Interviewer: The target is RelE, the toxin of a bacterial toxin-antitoxin module. The site combines a strand near its N-terminus with neighbouring helices, and the binder is a nanobody.

Target sequence: MSYQVEIAPAAVRQIKKLTPDIQQQVVQRLEELALEPRPDGVVKLSGSNSLYRVRLGAYRIIYQIQDNLLLVTVVKVGHRRDVYR

Starting nanobody: EVQLVESGGGLVQPGGSLRLSCAASGFTLDSNSTIHWVRRAPGKGEELVARIYPYNGDTYYADSVKGRFTISADISKNTAYLQMNSLRVEDTAVYYCARSFFSDLSGGGLLFSFHWGQGTLVTVSS

Computed backbone of the complex, before any changes:
Amino acid sequence: MSYQVEIAPAAVRQIKKLTPDIQQQVVQRLEELALEPRPDGVVKLSGSNSLYRVRLGAYRIIYQIQDNLLLVTVVKVGHRRDVYR
Amino acid sequence: EVQLVESGGGLVQPGGSLRLSCAASGFTLDSNSTIHWVRRAPGKGEELVARIYPYNGDTYYADSVKGRFTISADISKNTAYLQMNSLRVEDTAVYYCARSFFSDLSGGGLLFSFHWGQGTLVTVSS
């Protein structure tokens, strides 16, 4: 059973700024999240939004999980220095 | 109607080989299609085994299968394949073919979705 992965418009723009190689790695990571939204190494961020973070090298993917909808929503993708600003 | 139909599973001894096929219909293997083989072993979650982007031939393999499994696609036949060599008991699982693709959402977002096959059982046993 897989989750659908929605990518918010801001995250789409952030992904498009990455090199093609990193974009492909992001896509692979999203495929993995669709199969298992809470992989090893995931960090649950505080708050009621059910926000999570995974690593992709020096980059981070920040996303929300809605288990009742089988939906992952990617809200931010960026370099670790920038993704928290 | 979109369909993915897997075939080629069966019983094989350790060290043996099998070739799985995934015949697609209702869509084409184009720039908006990536094909995956995903397996589910008894009592375990789903594992992404291999993927191919048939439009350009890019592939990925899980570390557990690198060097033993080869994914390929024949666009003219709308079919993907998984060649499995040097099989081990721990490769025993139901193997699913899946297509991943993007759809546009209003406002500039994307939705990333899967179409799934029904699976084919691979049993590696003495």

How do they meet?

Designer: Binder CDR3 residues L110 and F112 form backbone hydrogen bonds with target I7 and V5, while binder H36 and R51 engage target E31 on a helix. Numbering is sequential along each chain, with no antibody scheme. Every structure and binding effect discussed here is computed rather than measured.

Interviewer: What does the binder edit F114P do in CDR3?

Designer: It is predicted to destabilize the complex greatly. F114 rests against target E31 and A34, and with proline no reliable pose emerges. Losing the ring or constraining the backbone could be responsible.

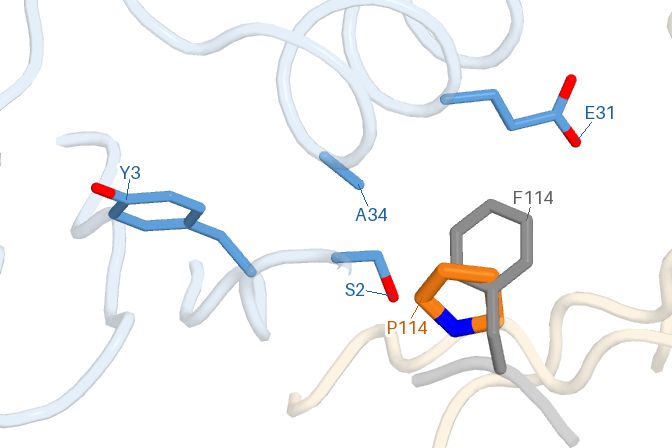
F114P near target E31 and A34, with the old side chain gray, the new one orange and target residues blue. The close-ups each come from a single predicted structure, whose polar contacts are dashed; the text follows the consensus of the predictions, so the two can differ.

Interviewer: What about T34V, S100D, L110D and S113F together?

Designer: Predicted affinity decreases sharply, and the nanobody sits differently. Binder position 110 trades its backbone bond to target I7 and packing against I7 and V12 for a salt bridge with R13. The hydrogen bond from binder S113 to target Q4 also disappears.

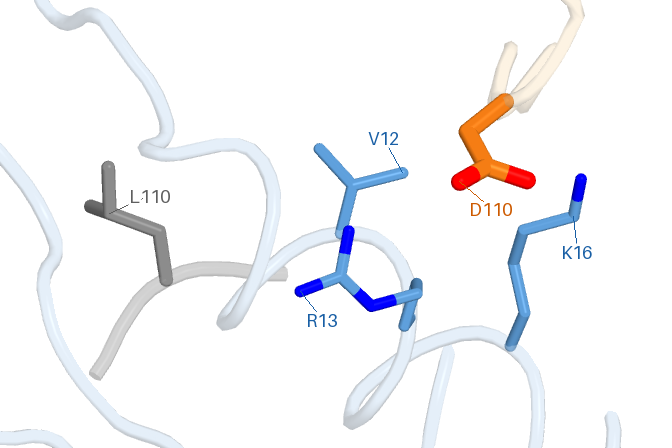
L110D near target V12, R13 and K16, with the old binder laid onto the new pose.

Interviewer: And L111W alone?

Designer: It is expected to reduce affinity greatly. Binder L111 lies against Q4 and E6 on the target strand. Tryptophan leaves the pose uncertain, perhaps because it is too bulky there.

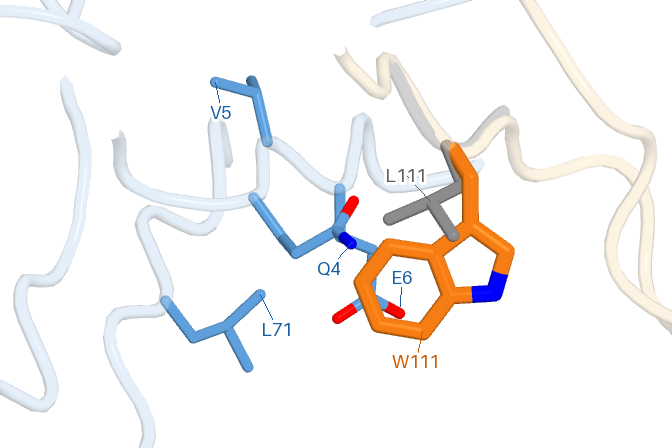
L111W near target Q4, V5 and E6.

Interviewer: How does F114T fare?

Designer: Predicted affinity decreases steeply. Threonine keeps no lasting hold on the target, and the pose shifts. Despite new contacts with target Q24, Q28 and E32, binder L110 loses its backbone bond to target I7. The phenylalanine may help position the whole loop.

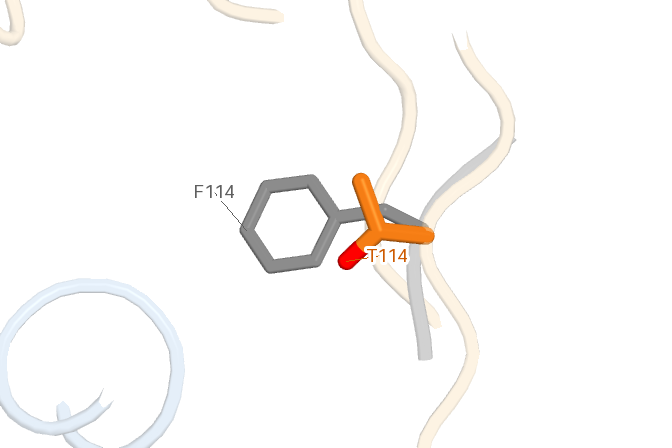
F114T, with the old binder laid onto the new pose.

Interviewer: What happens with T34Y, S100V, F112E and F114Y?

Designer: They are predicted to destabilize the complex severely, and no dependable pose remains. Binder F112 normally touches target V5, L30 and E31. Glutamate plausibly suits neither the hydrophobic pair nor the acid, although its effect is not isolated.

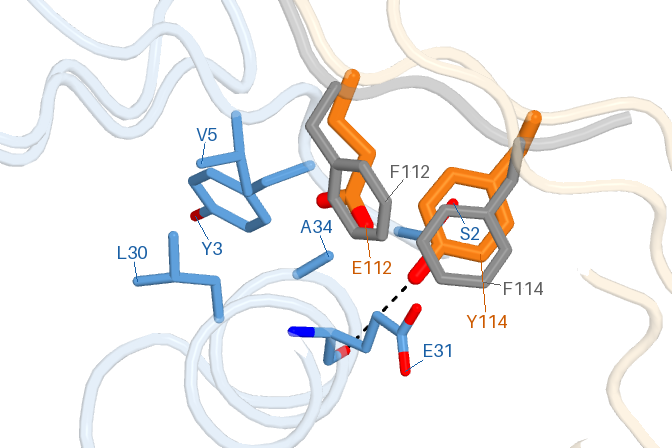
F112E and F114Y near target V5, L30, E31 and A34.

Interviewer: And R51N, G109Y and L111M?

Designer: Predicted affinity decreases. Binder Y109 gains packing against target E6, A8 and P9, but M111 loses target Q4. In CDR2, position 51 swaps a salt bridge with target E31 for a hydrogen bond to Q28. The losses may outweigh the gains.

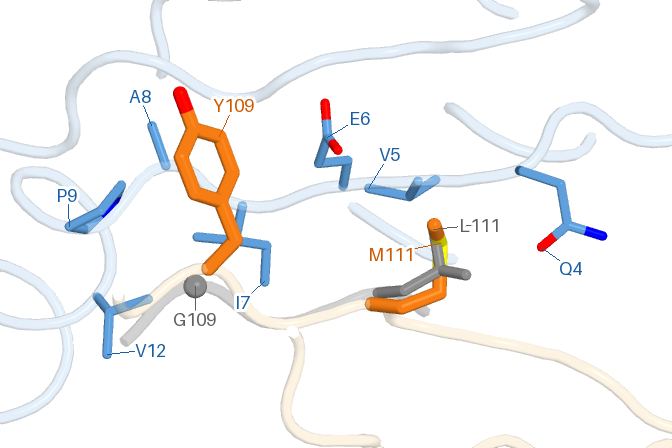
G109Y and L111M near target Q4, E6, A8 and P9.

Interviewer: What of R51M, F102M, G107E and F112H?

Designer: This variant is expected to reduce affinity greatly. It removes the charge paired with target E31 and the phenylalanines lying against target V27, V5 and L30. The new pose is too uncertain to interpret, and the starting design remains the incumbent.

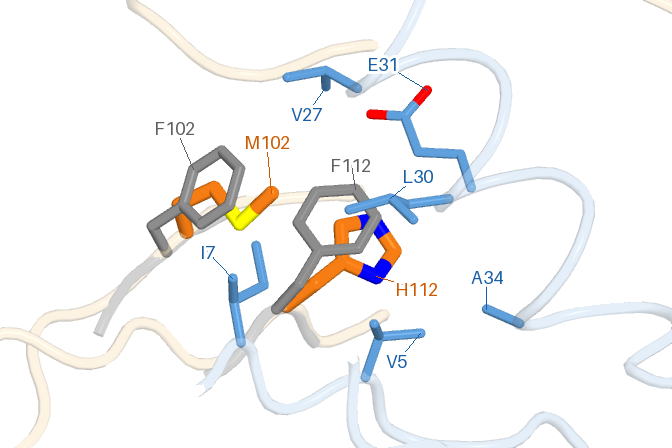
F112H and F102M near target V5, V27, L30 and E31.

Interviewer: What does T34R do in CDR1?

Designer: Predicted affinity increases, making this the incumbent. Threonine only grazes target E31, whereas arginine hydrogen-bonds to Q24 and lies against V27. Its length probably lets it reach the helix, offering both a polar tip and a hydrocarbon stem.

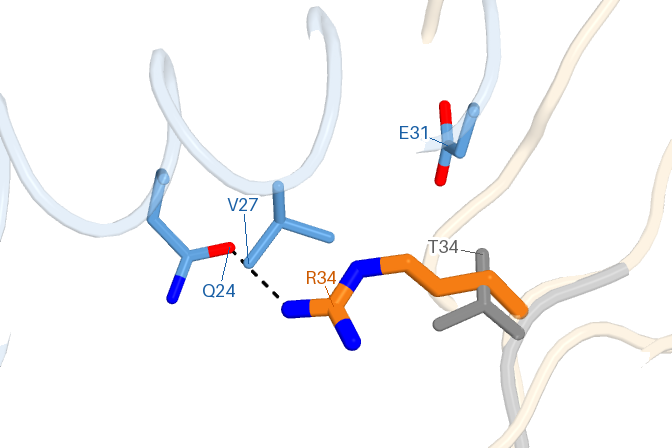
T34R near target Q24, V27 and E31.

Interviewer: Suppose S100T, S103T and F112L are added.

Designer: They are predicted to stabilize the complex, and all carry forward. Binder T100 hydrogen-bonds to and presses against target E31, which serine hardly reached. Binder L112 keeps the backbone bond to target V5 but loses V27, W116 lets go of target S2, and T103 makes no lasting contact. T100 is a plausible contributor, but the edits share the credit.

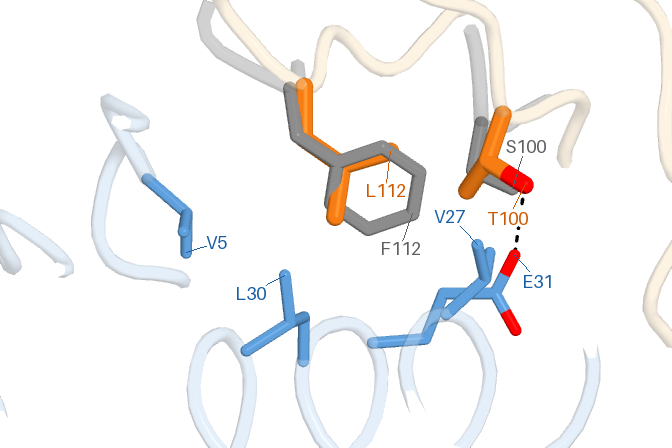
F112L and S100T near target V5, V27, L30 and E31.

Interviewer: How about S33D, R34T, T100S and F101V?

Designer: Predicted affinity decreases markedly. Binder position 34 loses target Q24 and V27, and S100 keeps its hydrogen bond to target E31 without the packing. Binder F114 and W116 gain contacts, apparently too little to compensate. Positions 33 and 101 have no stable target contact.

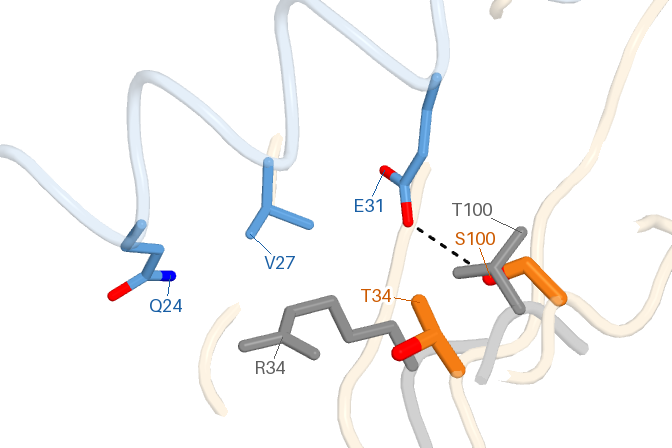
R34T and T100S near target Q24, V27 and E31.

Interviewer: And S33D, P54L, F101V and S113T?

Designer: This set is expected to enhance affinity and becomes the incumbent. Of the edited residues, only T113 steadily touches the target, at Q4. Elsewhere, binder R34 gains a salt bridge with target E31, while L112 loses packing against target V5 and L30. The contacts do not reveal which edit matters. Since S33D and F101V appear here too, the previous variant's drop more likely comes from positions 34 and 100.

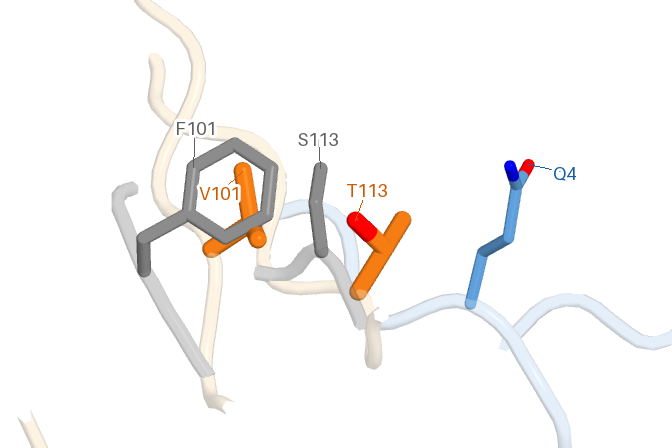
S113T and F101V, shown with target Q4.

Interviewer: What follows from D33S, R34S and L112F?

Designer: A large decrease in predicted affinity. Binder S34 hydrogen-bonds to target E31 but gives up the salt bridge and the contacts with Q24 and V27. Binder F112 packs more broadly than leucine, which does not rescue the combination.

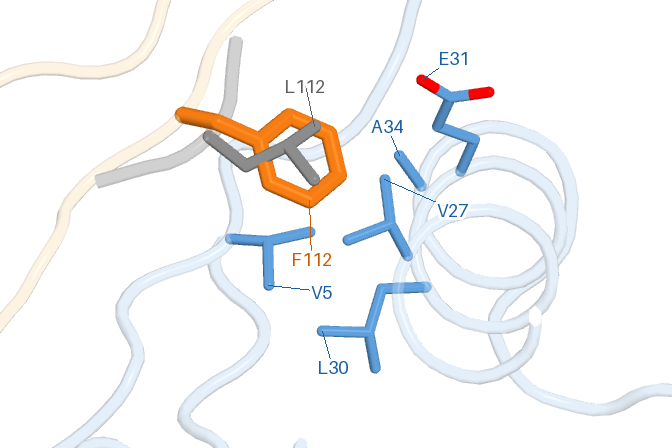
L112F near target V5, L30, E31 and A34.

Interviewer: And R34Y, L54P, T100S and T113S?

Designer: They are predicted to destabilize the complex substantially. Binder Y34 still reaches target Q24, V27 and E31 but cannot form a salt bridge, suggesting that charge matters as well as reach. Binder S113 also loosens its contact with target Q4, so the cause may be shared.

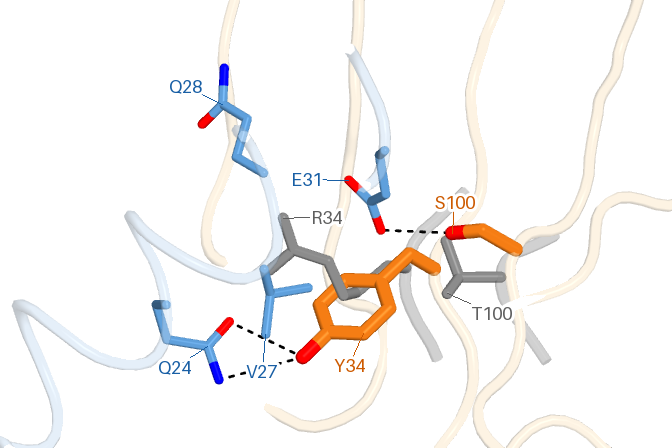
R34Y and T100S near target Q24, V27 and E31.

Interviewer: How do R34L, Y53S, G107I and L110R fare?

Designer: Predicted affinity decreases sharply. Binder L34 and S53 only brush the helix carrying target Q24, and position 107 still just skims target P9. Binder R110 preserves the backbone bond and packing of leucine, so the weakened helix contacts seem the likelier cause.

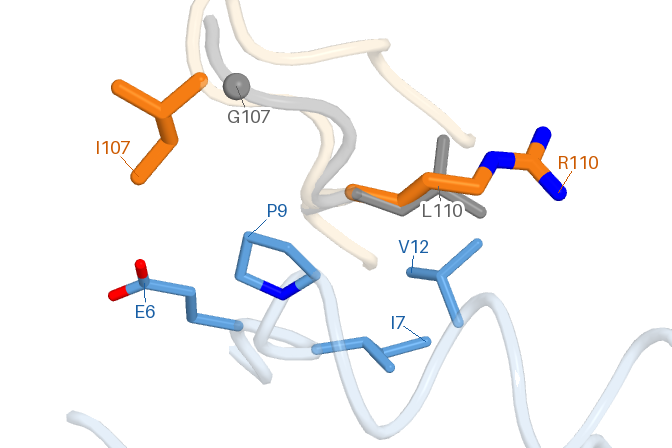
L110R and G107I near target I7, P9 and V12.

Interviewer: What about T100L by itself?

Designer: It is expected to reduce affinity greatly. Leucine still touches target E31 but cannot hydrogen-bond to it, and binder R34 loses its salt bridge there. This suggests that a small hydroxyl side chain both engages the glutamate and leaves room for the arginine.

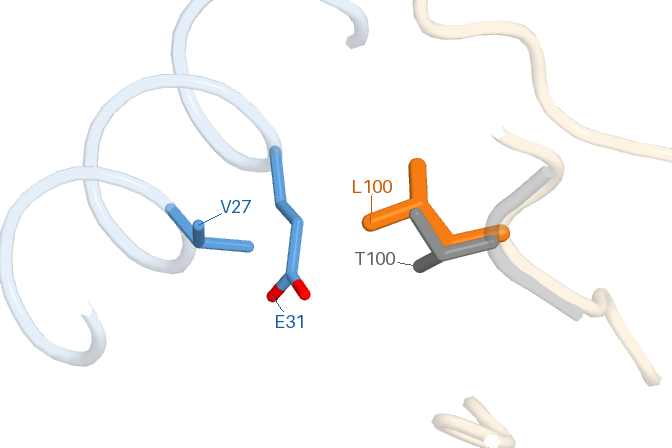
T100L near target V27 and E31.

Interviewer: And T100V, L105G, G108L and F114Y?

Designer: Predicted affinity decreases by a wide margin. Binder V100, shaped like threonine but lacking its hydroxyl, scarcely meets target E31, and G105 loses target E6. Binder L108 stays peripheral. Y114 adds a hydrogen bond to the backbone of target E31, seemingly not enough to offset the losses.

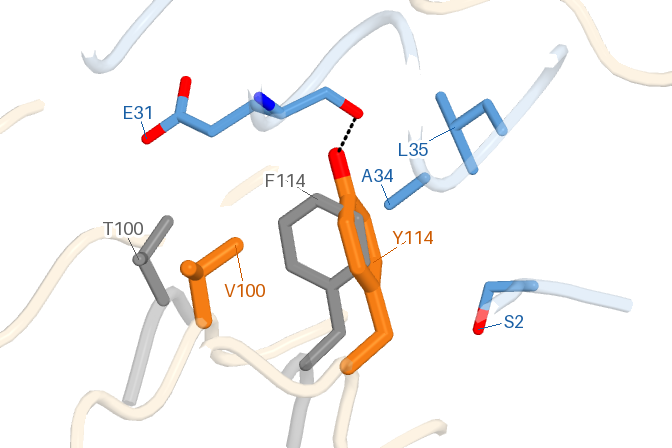
F114Y and T100V near target S2, E31, A34 and L35.

Interviewer: What does G108F do?

Designer: Predicted affinity is essentially unchanged, and the incumbent stays. Glycine grazes target P9 and V12, and phenylalanine just as lightly meets E6, I7 and P9. The position probably lies at the rim, where a ring fits but adds little.

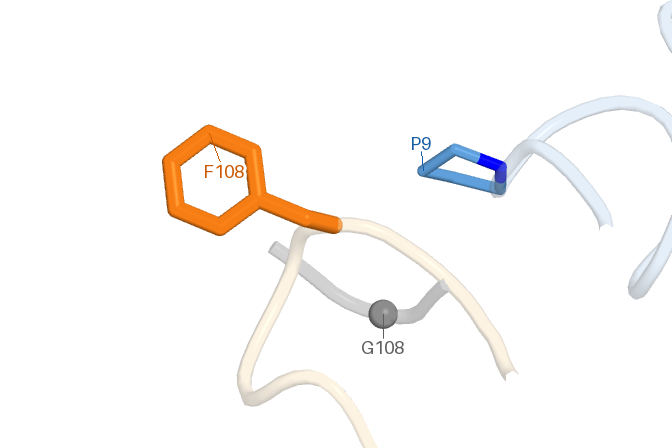
G108F near target P9, with the old binder laid onto the new pose.

Interviewer: And R34V, T100D and L112F?

Designer: They are predicted to destabilize the complex. Binder V34 loses the salt bridge to target E31, D100 puts a negative charge beside that glutamate, and H36 no longer hydrogen-bonds to it. Repulsion and lost polar bonds plausibly outweigh the extra packing from binder F112.

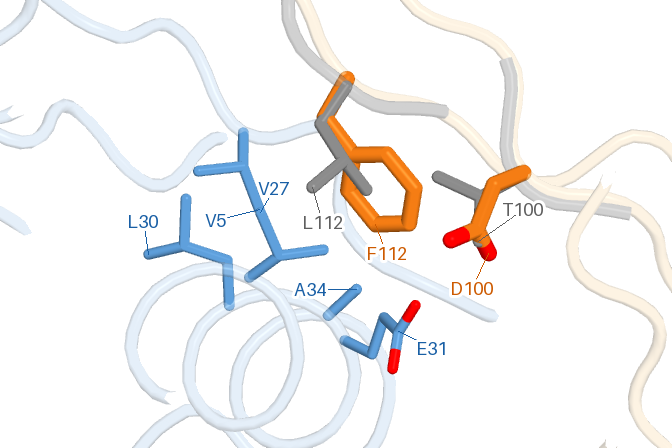
L112F and T100D near target V5, E31 and A34.

Interviewer: Which design comes out best overall?

Designer: The one carrying S33D, T34R, P54L, S100T, F101V, S103T, F112L and S113T. Its predicted affinity is far higher than that of the start, and its interface is modelled with confidence.

Final nanobody: EVQLVESGGGLVQPGGSLRLSCAASGFTLDSNDRIHWVRRAPGKGEELVARIYLYNGDTYYADSVKGRFTISADISKNTAYLQMNSLRVEDTAVYYCARTVFTDLSGGGLLLTFHWGQGTLVTVSS

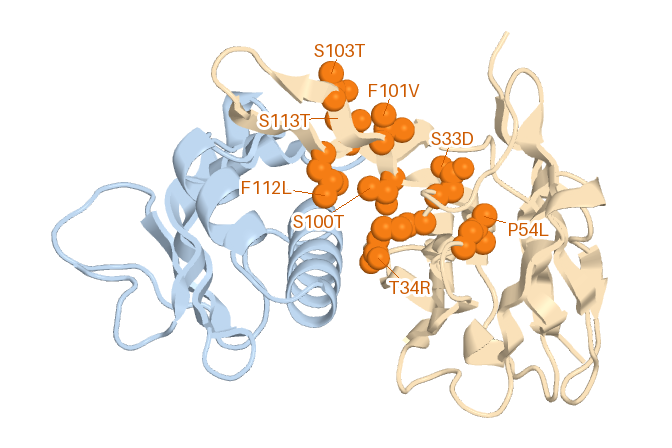
The whole final complex, with the target pale blue, the binder pale orange and side chains that differ from the start as orange spheres.

Interviewer: So what does this target want from a binder?

Designer: The predictions favor surrounding target E31 with positive charge and hydrogen-bond donors. On the binder, that means arginine at 34, which also reaches target Q24 and V27, threonine at 100, and the retained H36.

Along the target strand, they favor backbone pairing from binder positions 110 and 112, with leucines at 110 through 112 and threonine at 113. Phenylalanine at binder 114 covers target E31, A34 and L35.

They disfavor leucine at binder 100, tryptophan at 111, and proline or threonine at 114. With less certainty, because those edits come in groups, they also argue against replacing R34 or putting acids at 100, 110 or 112. Extra bulk at 108 brings no predicted gain.